# Antibody substitutions against a hemerythrin-like protein

The target is a hemerythrin-like domain-containing protein from Pseudomonadota.

Target sequence: MNIDKFKQQHVDILGNIATLRKLTQAGVAQNAPDIARLVVAMSSTIKLHLAVEDKVLYPALQNGQNVAMARMGKQFQEEMSVIAHTYEGFAQRWNTAHSLQHHEDDFRADANIVLRTLHERMQRENRDFYPRIEAL

Starting Fv, numbered sequentially along each chain: VH: QVQLQESGPGLVKPSQTLSLTCSFSGFSSKIRIYMDGWIRQPSGKGLEWLAYILLGLNIRYNPSLKSRLTISKDTSKNQVSLKITSVTAADTAVYFCARIGGRGVDYWGQGTLVTVSS VL: DIQMTQSTSSLSASVGDRVTITCRASQRIDDELAWYQQKPGKAVKLLIYYAKSLASGVPSRFSGSGSGTDYTLTISSLQQEDFATYFCQQEDFDTYTFGQGTKLEIK

In silico complex, binder last:
């Protein structure tokens, strides 16, 4: 199973999170067009990553002989679906420069929770999940 | 008006499990994204975060206590619960429930004292 | 991993004084810092978030400053109701850590 594609998608998502945090720290209102563009672009990247995981990665684990790995795969899949849905709601709220410029602190509060959750999830997959898949 | 109310046993014997519940009321349906959790304060000492939970699934524990902590959320009851196993006198503290909306800890309960004593 | 240090555990001051309380992070925290007020028998109150932003309903005599690792809470003219314990707290991706607190006492 080629896991390198999933790892690269994590690198891309983590890089976008880092860029979004830098733009936010530099000023939400003054960077609002770039922030909105990146928020929307990340939504597409996350959907693609989840779709590839759902189509390829999780079925391969669930069809295998290792019951513990199948259970772990199902749990990771369910948790990621919730995180992705949460990000979709965040992206819908913050997809325009106008909303960002008028609600800077609300955006920063939302971003602090959503981006931290996504960041932690990608790191957990890299640290705990993908090494176990590679060992199969 | 948003209210967080802790409920706990008051007194727990050493080696037992401490169970706490926080009830949330008065929150707006417009509150979109937040984490709920627990912070404690031993008498005359500082604040120590214990655990936070997002959406019932994404859980963070204080690493120094992780093996003894369990946090859960019952969305139908608007309640968040914490269990601490194998308690000792070091677990005697005021326990606060908390809500985190990304601007630090936005909302705090009043706190409930739990004493661990024979 | 991030340690928050309030080097002063207790301060004495008089009504009308300008008071500063300091907080140092063991590494950069990018202004993800909050200040809280705690009085006996009362719920903990958020004063400042994002290092400098005043929380709703907090009097304008409170202000936050600093960046990187060094942060300060200032009370420009101390009032009787301001005698309390003050905590800083950082909110990073992995941890939420508090300073040990600074008790502000009447002189």
């Amino acid at each position: 199973m080629n896991i390198d594609k999933f790892k690269q998608q994590h690198v891309d998502i983590l890089g976008n999170i880092a860029t979004l945090r830098k733009l936010t720290q530099a000023g939400v209102a003054q960077n609002a067009p770039d922030i909105a563009r990146l928020v929307v672009a990340m939504s597409s990247t996350i959907k693609l990553h989840l779709a590839v995981e759902d189509k390829v990665l999780y079925p391969a684990l669930q069809n295998g002989q290792n019951v513990a790995m199948a259970r772990m795969g199902k749990q990771f899949q369910e948790e990621m679906s919730v995180i992705a849905h949460t990000y979709e709601g965040f992206a819908q709220r913050w997809n325009t420069a106008h909303s960002l410029q008028h609600h800077e602190d609300d955006f920063r509060a939302d971003a602090n929770i959503v981006l931290r959750t996504l960041h932690e999830r990608m790191q957990r997959e890299n640290r705990d999940f993908y090494p176990r898949i590679e060992a199969l | 008006q948003v209210q967080l109310q802790e409920s706990g046993p008051g007194l727990v014997k050493p080696s037992q499990t401490l169970s706490l519940t926080c009830s949330f009321s008065g929150f707006s349906s417009k509150i979109r994204i937040y984490m709920d959790g627990w912070i404690r304060q031993p008498s005359g000492k500082g604040l120590e975060w214990l655990a936070y939970i997002l959406l019932g699934l994404n859980i963070r524990y204080n690493p120094s206590l992780k093996s003894r902590l369990t946090i859960s959320k019952d969305t139908s009851k608007n309640q968040v619960s914490l269990k601490i196993t194998s308690v000792t006198a070091a677990d005697t503290a005021v326990y606060f429930c908390a809500r985190i909306g990304g601007r630090g800890v936005d909302y705090w309960g009043q706190g409930t004292l739990v004493t661990v004593s024979s | 991993d991030i340690q928050m240090t309030q080097s002063t555990s207790s301060l004495s001051a008089s009504v009308g004084d300008r008071v500063t309380i300091t907080c140092r992070a063991s590494q950069r925290i990018d202004d993800e810092l909050a200040w809280y007020q705690q009085k006996p028998g009362k719920a903990v109150k958020l004063l400042i978030y994002y290092a400098k932003s005043l929380a709703s309903g907090v009097p304008s005599r409170f202000s936050g400053s600093g960046s990187g690792t060094d942060y300060t809470l200032t009370i420009s003219s101390l009032q009787q109701e301001d005698f309390a314990t003050y905590f800083c707290q950082q909110e990073d991706f992995d941890t939420y850590t508090f300073g040990q607190g600074t008790k502000l006492e009447i002189k």

Every structure and outcome here is a computed prediction, not a laboratory measurement.

## VH M35E+G102S

VH M35, in CDR-H1, rests against target I113, while the backbone of G102, in CDR-H3, hydrogen-bonds to target N112. Is binding lower or higher after M35E+G102S?

Far lower, the prediction says, so the starting design remains our template. No reliable binding pose emerges. A buried charge or a crowded backbone could be responsible, but this mutant cannot separate them.

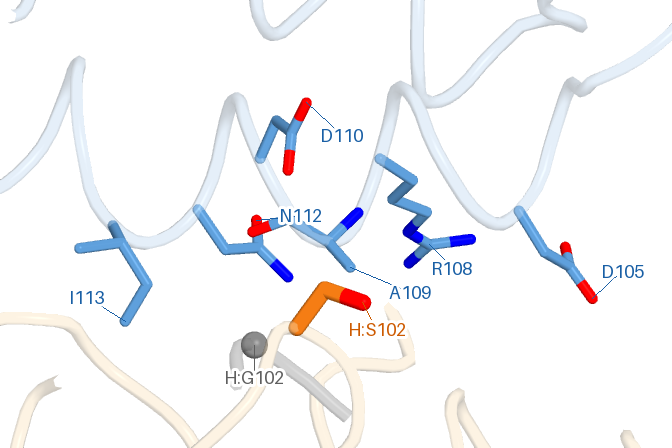
VH G102S overlaid on the template pose near target N112 and I113, with the old residue gray, the new orange and the target's residues blue. Dashes in these pictures mark polar contacts in a single prediction; some don't hold up in repeat predictions, and the text doesn't count them.

## VH L57V

VH L57, in CDR-H2, lies against target E79 and V82. Would ordering L57V give us a better binder?

Yes, a better predicted binder, and it becomes the template. Valine keeps both contacts and adds target I83. VH L54 gains target R116, and VH L55 gains target T86 and I113, although VL E91 loses its salt bridge to R116. The shorter side chain may let the loop settle closer.

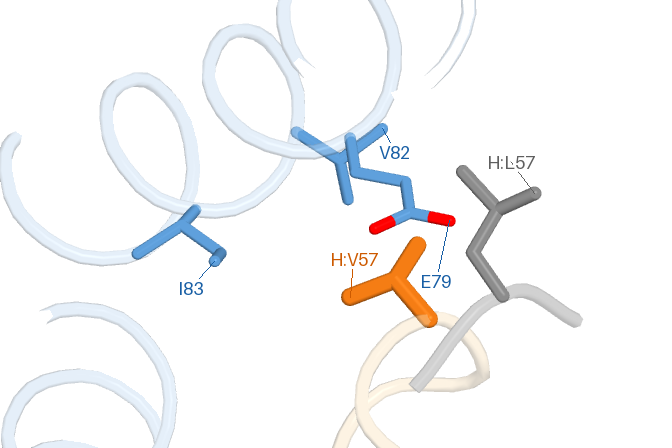
VH L57V beside target E79, V82 and I83.

## VH G101L + VL D30G

VH G101, in CDR-H3, grazes target A109 and I113, and VL D30, in CDR-L1, touches target Q25. Should G101L+D30G go into affinity maturation?

Yes; the pair boosts predicted binding and joins the template. Leucine still only grazes the same residues, the backbone of VL G30 hydrogen-bonds to target R108, and VH N58 gains a hydrogen bond to target R124. These bonds may explain the gain, though neither substitution can claim it alone.

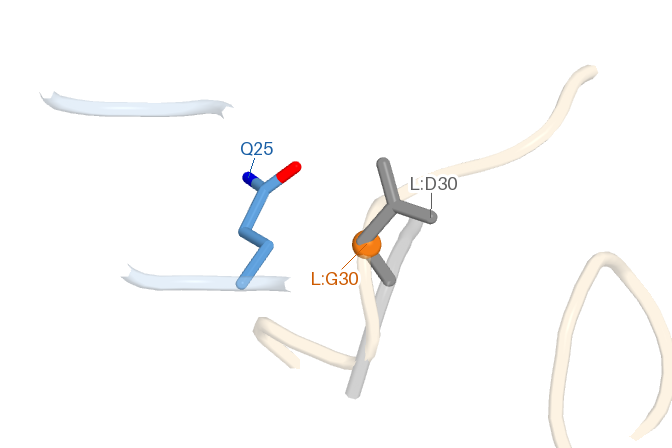
VL D30G with target Q25.

## VH N58V

VH N58, in CDR-H2, now hydrogen-bonds to target R124. Does N58V lower or raise binding?

Neither; predicted binding is essentially the same, and the template stays. Valine meets target I83, T117 and E120, and VL D92 gains a salt bridge to target R21, but VH V57 loses target I83. The gains plausibly offset the losses.

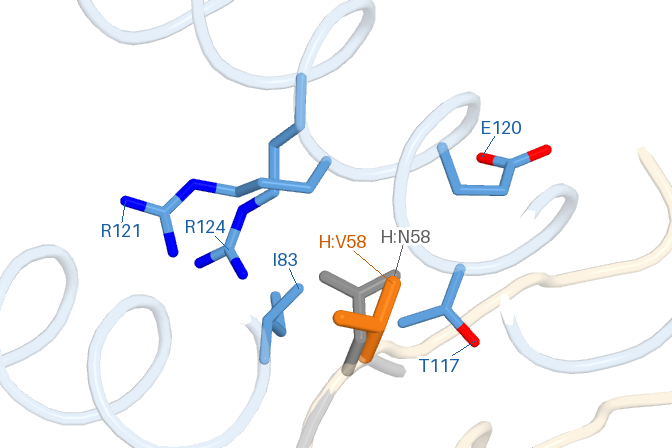
VH N58V among target I83, T117, E120 and R124.

## VH L55H

VH L55, in CDR-H2, nestles against target T86, I113 and T117. Would L55H give us a better binder?

No, a far worse one is predicted, with no dependable pose. A polar ring probably suits this patch of methyl groups less well than leucine does.

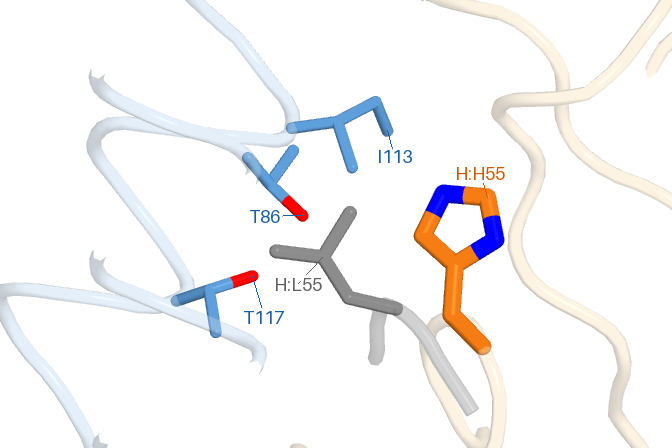
VH L55H overlaid on the template pose near target T86, I113 and T117.

## VH G102S+D106E

In CDR-H3, VH G102 bonds to target N112, whereas VH D106 has no stable target contact. Does G102S+D106E belong in affinity maturation?

No; it severely undermines predicted binding and leaves the pose uncertain. Serine at 102 now appears in two poor mutants, which makes it a suspect, although the glutamate could also disturb the loop.

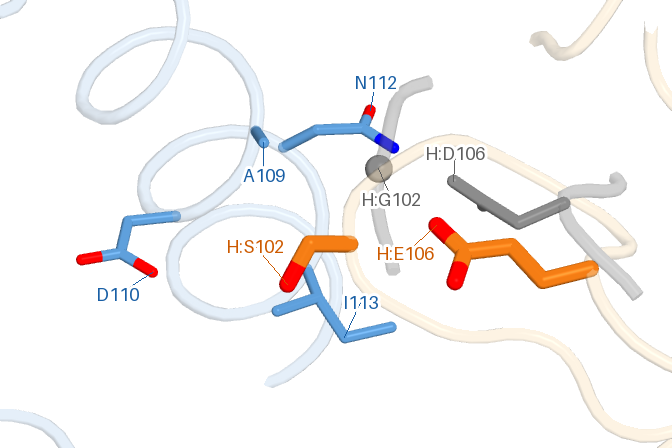
VH G102S+D106E with target A109, D110, N112 and I113.

## VH L55Y+R103Y

VH L55 contacts target T86, I113 and T117. VH R103, in CDR-H3, forms a salt bridge with target D106, hydrogen-bonds to the backbone of target D105, and lies along D105 and A109. Is binding lower or higher after L55Y+R103Y?

Much lower, as modelled, with no trustworthy pose. Tyrosine may be too bulky at 55, and it cannot supply the positive charge at 103.

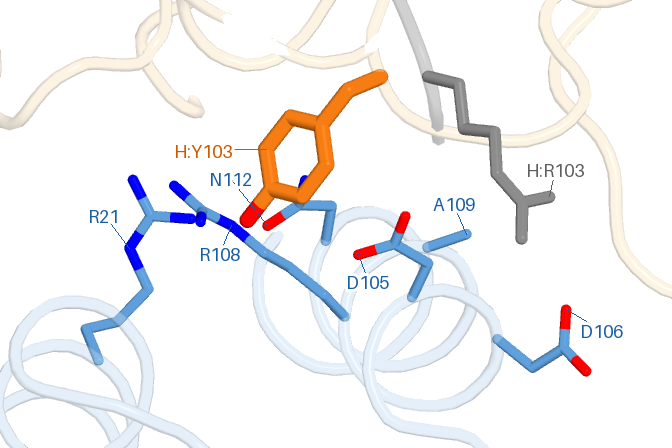
VH R103Y overlaid on the template pose near target D105, D106 and A109.

## VH Y34S+N58V

VH Y34, in CDR-H1, only brushes target I113, and VH N58 bonds to target R124. Would ordering Y34S+N58V improve on the template?

No, we expect a far worse binder, and its pose is unresolved. Since N58V alone is neutral, suspicion falls on Y34S. The ring may support the antibody's own loops, a role its slight target contact would not reveal.

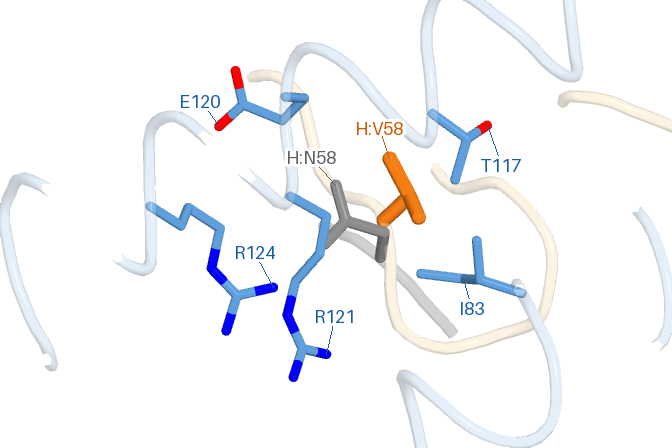
VH N58V overlaid on the template pose near target T117, E120 and R124.

## VH L54T

VH L54, in CDR-H2, leans on target R116 and T117. Should L54T go into affinity maturation?

It is optional; predicted binding seems unaffected, and the template keeps leucine. Threonine retains only T117, and VH L55 loses target I113. VH N58 trades target R124 for T117 and E120, while VL D92 pairs with target R21. These shifts may compensate for the smaller side chain.

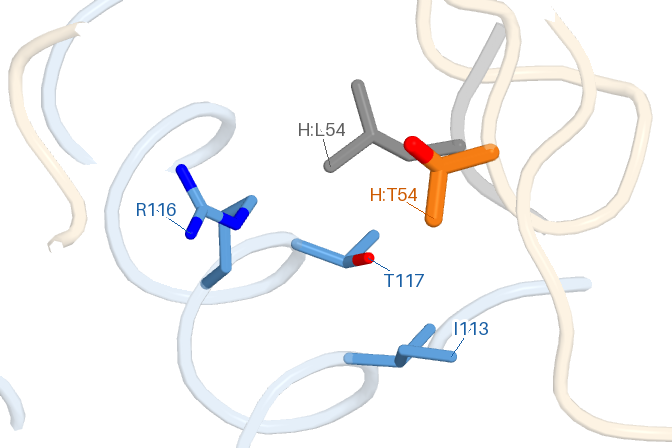
VH L54T beside target I113, R116 and T117.

## VH N58V+G102A

VH N58 and G102 hydrogen-bond to target R124 and N112, respectively. Does binding fall or rise with N58V+G102A?

Predicted binding falls sharply, and no clear pose remains. With N58V tolerated alone, alanine is the likely cause. Position 102 may lack room for even a methyl group, or need backbone angles that favor glycine.

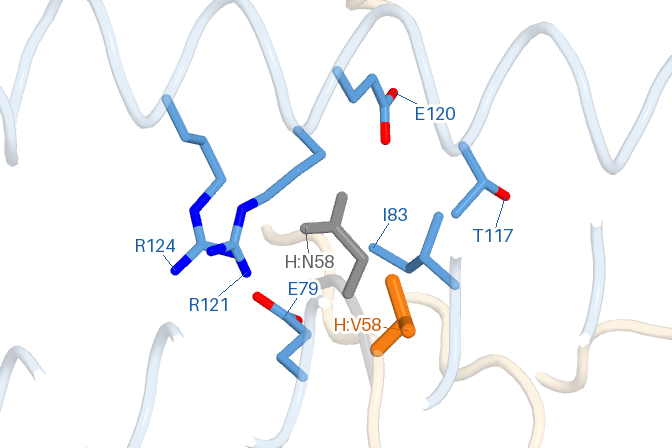
VH N58V with target I83, T117, E120 and R124.

## VH L54W + VL Y50A

VH L54 touches target R116 and T117. VL Y50, in CDR-L2, lies against target D105 and R108 and hydrogen-bonds to the backbone of target A109. Would L54W+Y50A make a better binder?

No, a much worse one by prediction, without a settled pose. Tryptophan may crowd the helix, while alanine removes both a ring and a hydroxyl. Either could account for the loss.

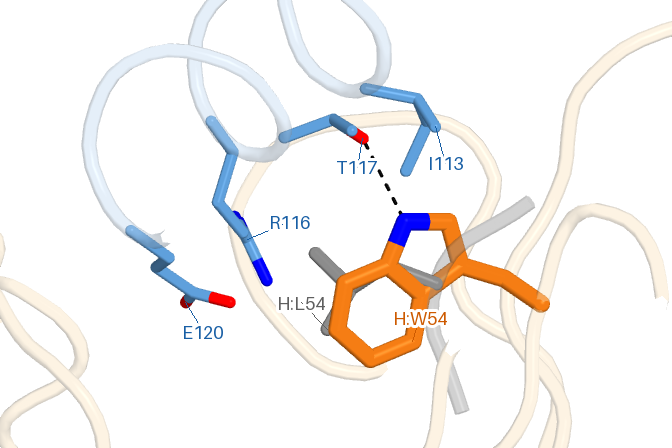
VH L54W near target I113, R116, T117 and E120.

## VH R103S

VH R103 engages target D105, D106 and A109. Should R103S go forward to maturation?

No; computed binding drops steeply, and the antibody cannot be placed reliably. This single substitution isolates the arginine. Serine presumably lacks both the reach and the charge for that acidic patch.

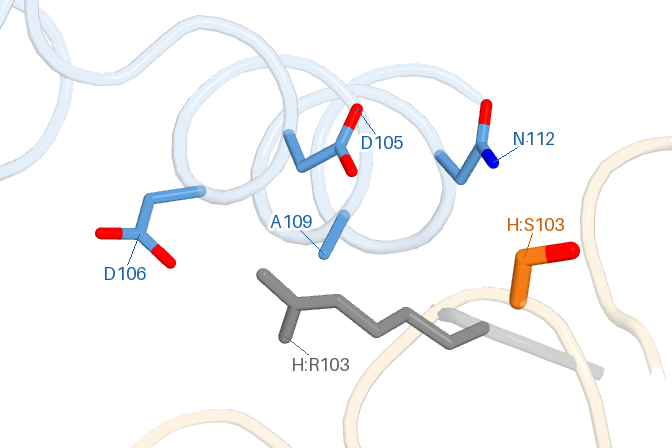
VH R103S overlaid on the template pose near target D105, D106 and A109.

## VH L54Y+G102Y

VH L54 sits against target R116 and T117, and VH G102 bonds to target N112. Is binding weaker or stronger after L54Y+G102Y?

Far weaker in the prediction, with no credible pose. A ring at 102 fits our suspicion that side chains are unwelcome there, though bulk at 54 may contribute.

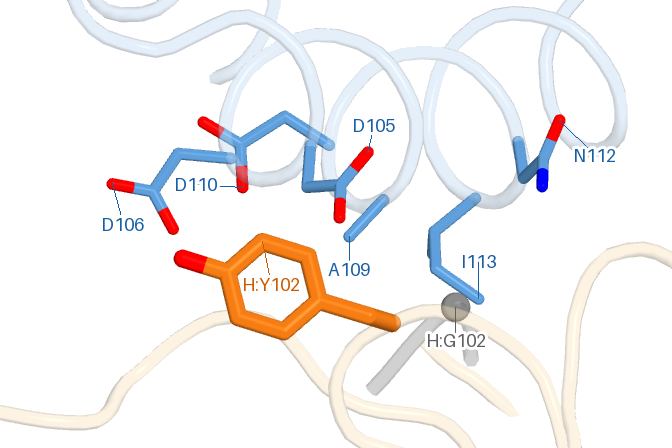
VH G102Y overlaid on the template pose near target A109, N112 and I113.

## VH I100A

VH I100, in CDR-H3, makes only glancing contact with target I113. Would ordering I100A give us a better binder?

Yes, predicted binding improves, and this mutant becomes the template. Alanine also just skims I113, so the changes lie elsewhere. VH Y52 now touches and hydrogen-bonds to target E120, VH L54 reaches target I113, and VL D94 no longer sits near the like charge of target E120. VH M35 loses target I113, and VH N58 loses target R124. Trimming the side chain may let the antibody seat itself more comfortably.

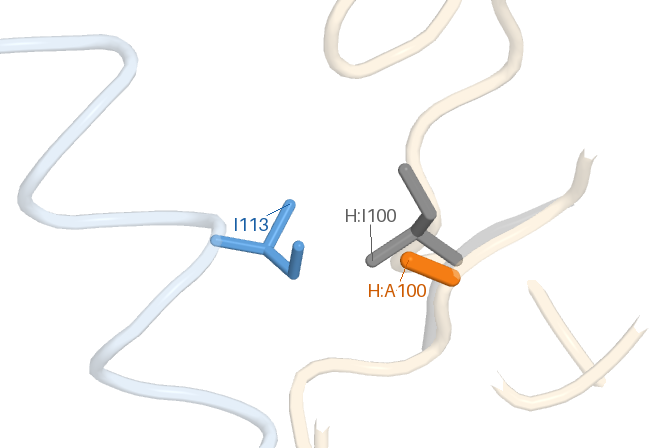
VH I100A beside target I113.

## VH R32K

VH R32, in CDR-H1, makes no lasting contact with the target. Does R32K merit a place in maturation?

It is optional; modelled binding seems unchanged, and the template stays. Lysine makes no lasting contact either and preserves the charge, which may explain the tolerance, although VL Y96 loses a hydrogen bond to target R116.

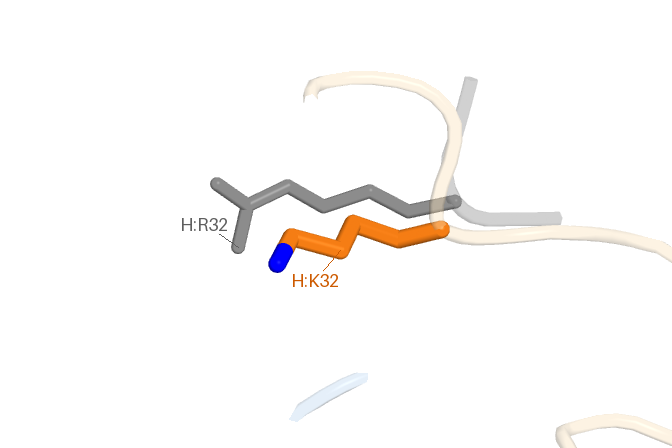
VH R32K, with no target residue near enough to draw.

## VH L101G+G102S

VH L101 lightly touches target A109 and I113, and VH G102 bonds to target N112. Is binding lower or higher after L101G+G102S?

Far lower by prediction, and the pose is undetermined. Earlier templates dock with glycine at 101, so serine at 102 is the likelier cause.

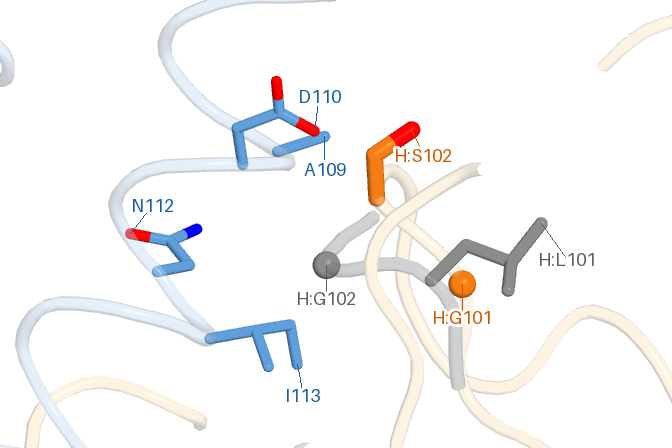
VH L101G+G102S overlaid on the template pose near target A109, N112 and I113.

## VH I33L+N58V

VH I33, in CDR-H1, fits against target T86, D110, I113 and V114, while VH N58 now touches target T117. Would I33L+N58V give us a better binder?

No, an equivalent one is expected, so the template stands. Leucine keeps all but T86, and valine adds target I83, E120 and R121. VH Y52 shifts its packing from target E120 to R116, while VH L54 and V57 lose target I113 and I83, respectively. Packing seems merely redistributed.

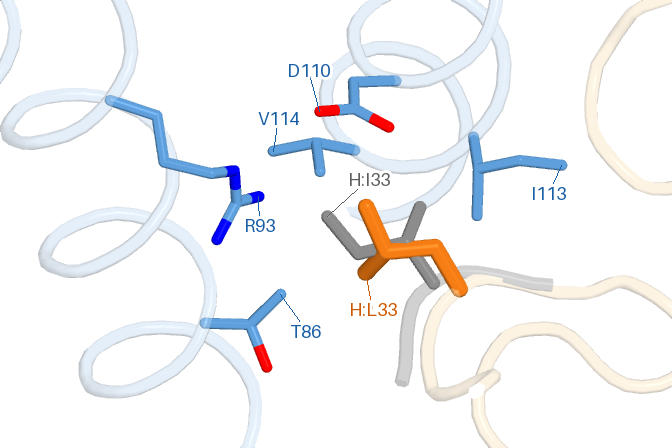
VH I33L among target T86, D110, I113 and V114.

## What does this target want from a binder?

The best design carries VH L57V+I100A+G101L and VL D30G, and it is predicted to bind far better than the start.

Its sequence: VH: QVQLQESGPGLVKPSQTLSLTCSFSGFSSKIRIYMDGWIRQPSGKGLEWLAYILLGVNIRYNPSLKSRLTISKDTSKNQVSLKITSVTAADTAVYFCARALGRGVDYWGQGTLVTVSS VL: DIQMTQSTSSLSASVGDRVTITCRASQRIGDELAWYQQKPGKAVKLLIYYAKSLASGVPSRFSGSGSGTDYTLTISSLQQEDFATYFCQQEDFDTYTFGQGTKLEIK

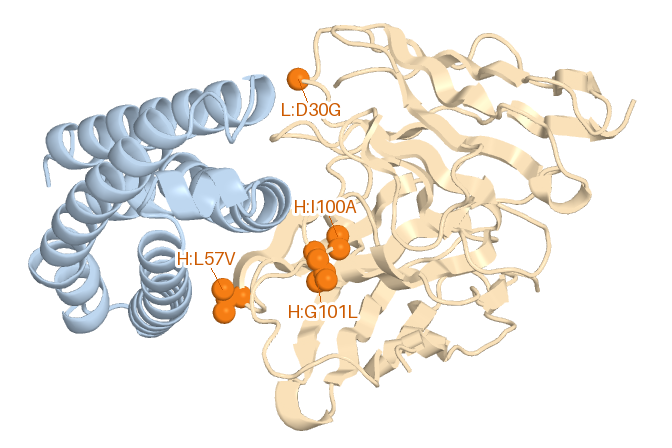
The final complex, with the target pale blue, the binder pale orange and side chains that differ from the start as orange spheres.

The predictions favor compact, mostly aliphatic side chains at VH 33, 54, 55 and 57, covering the helical surface around target V82, I83, T86, I113 and T117. Leucine suits 55, valine beats leucine at 57, and threonine is tolerated at 54. Alanine is preferred to isoleucine at VH 100, while VH 58 accepts asparagine or valine.

Around this core, they favor complementary charges: VH R103 for target D106, VH R60 for target E120, VL E32 for target R108, and VL D92 for target R21. Of these, only R103 is tested by substitution. Aromatic residues complete the modelled interface, with VH Y52 at target E120, VL Y50 at target R108, and VL F93 and Y96 around target R116.

The predictions argue against histidine at VH 55 and against losing VH R103. Every mutant replacing VH G102 also fares far worse, so glycine is the choice there, although it is never changed alone. Paired substitutions give more tentative warnings against large rings at VH 54 and against removing VH Y34 or VL Y50.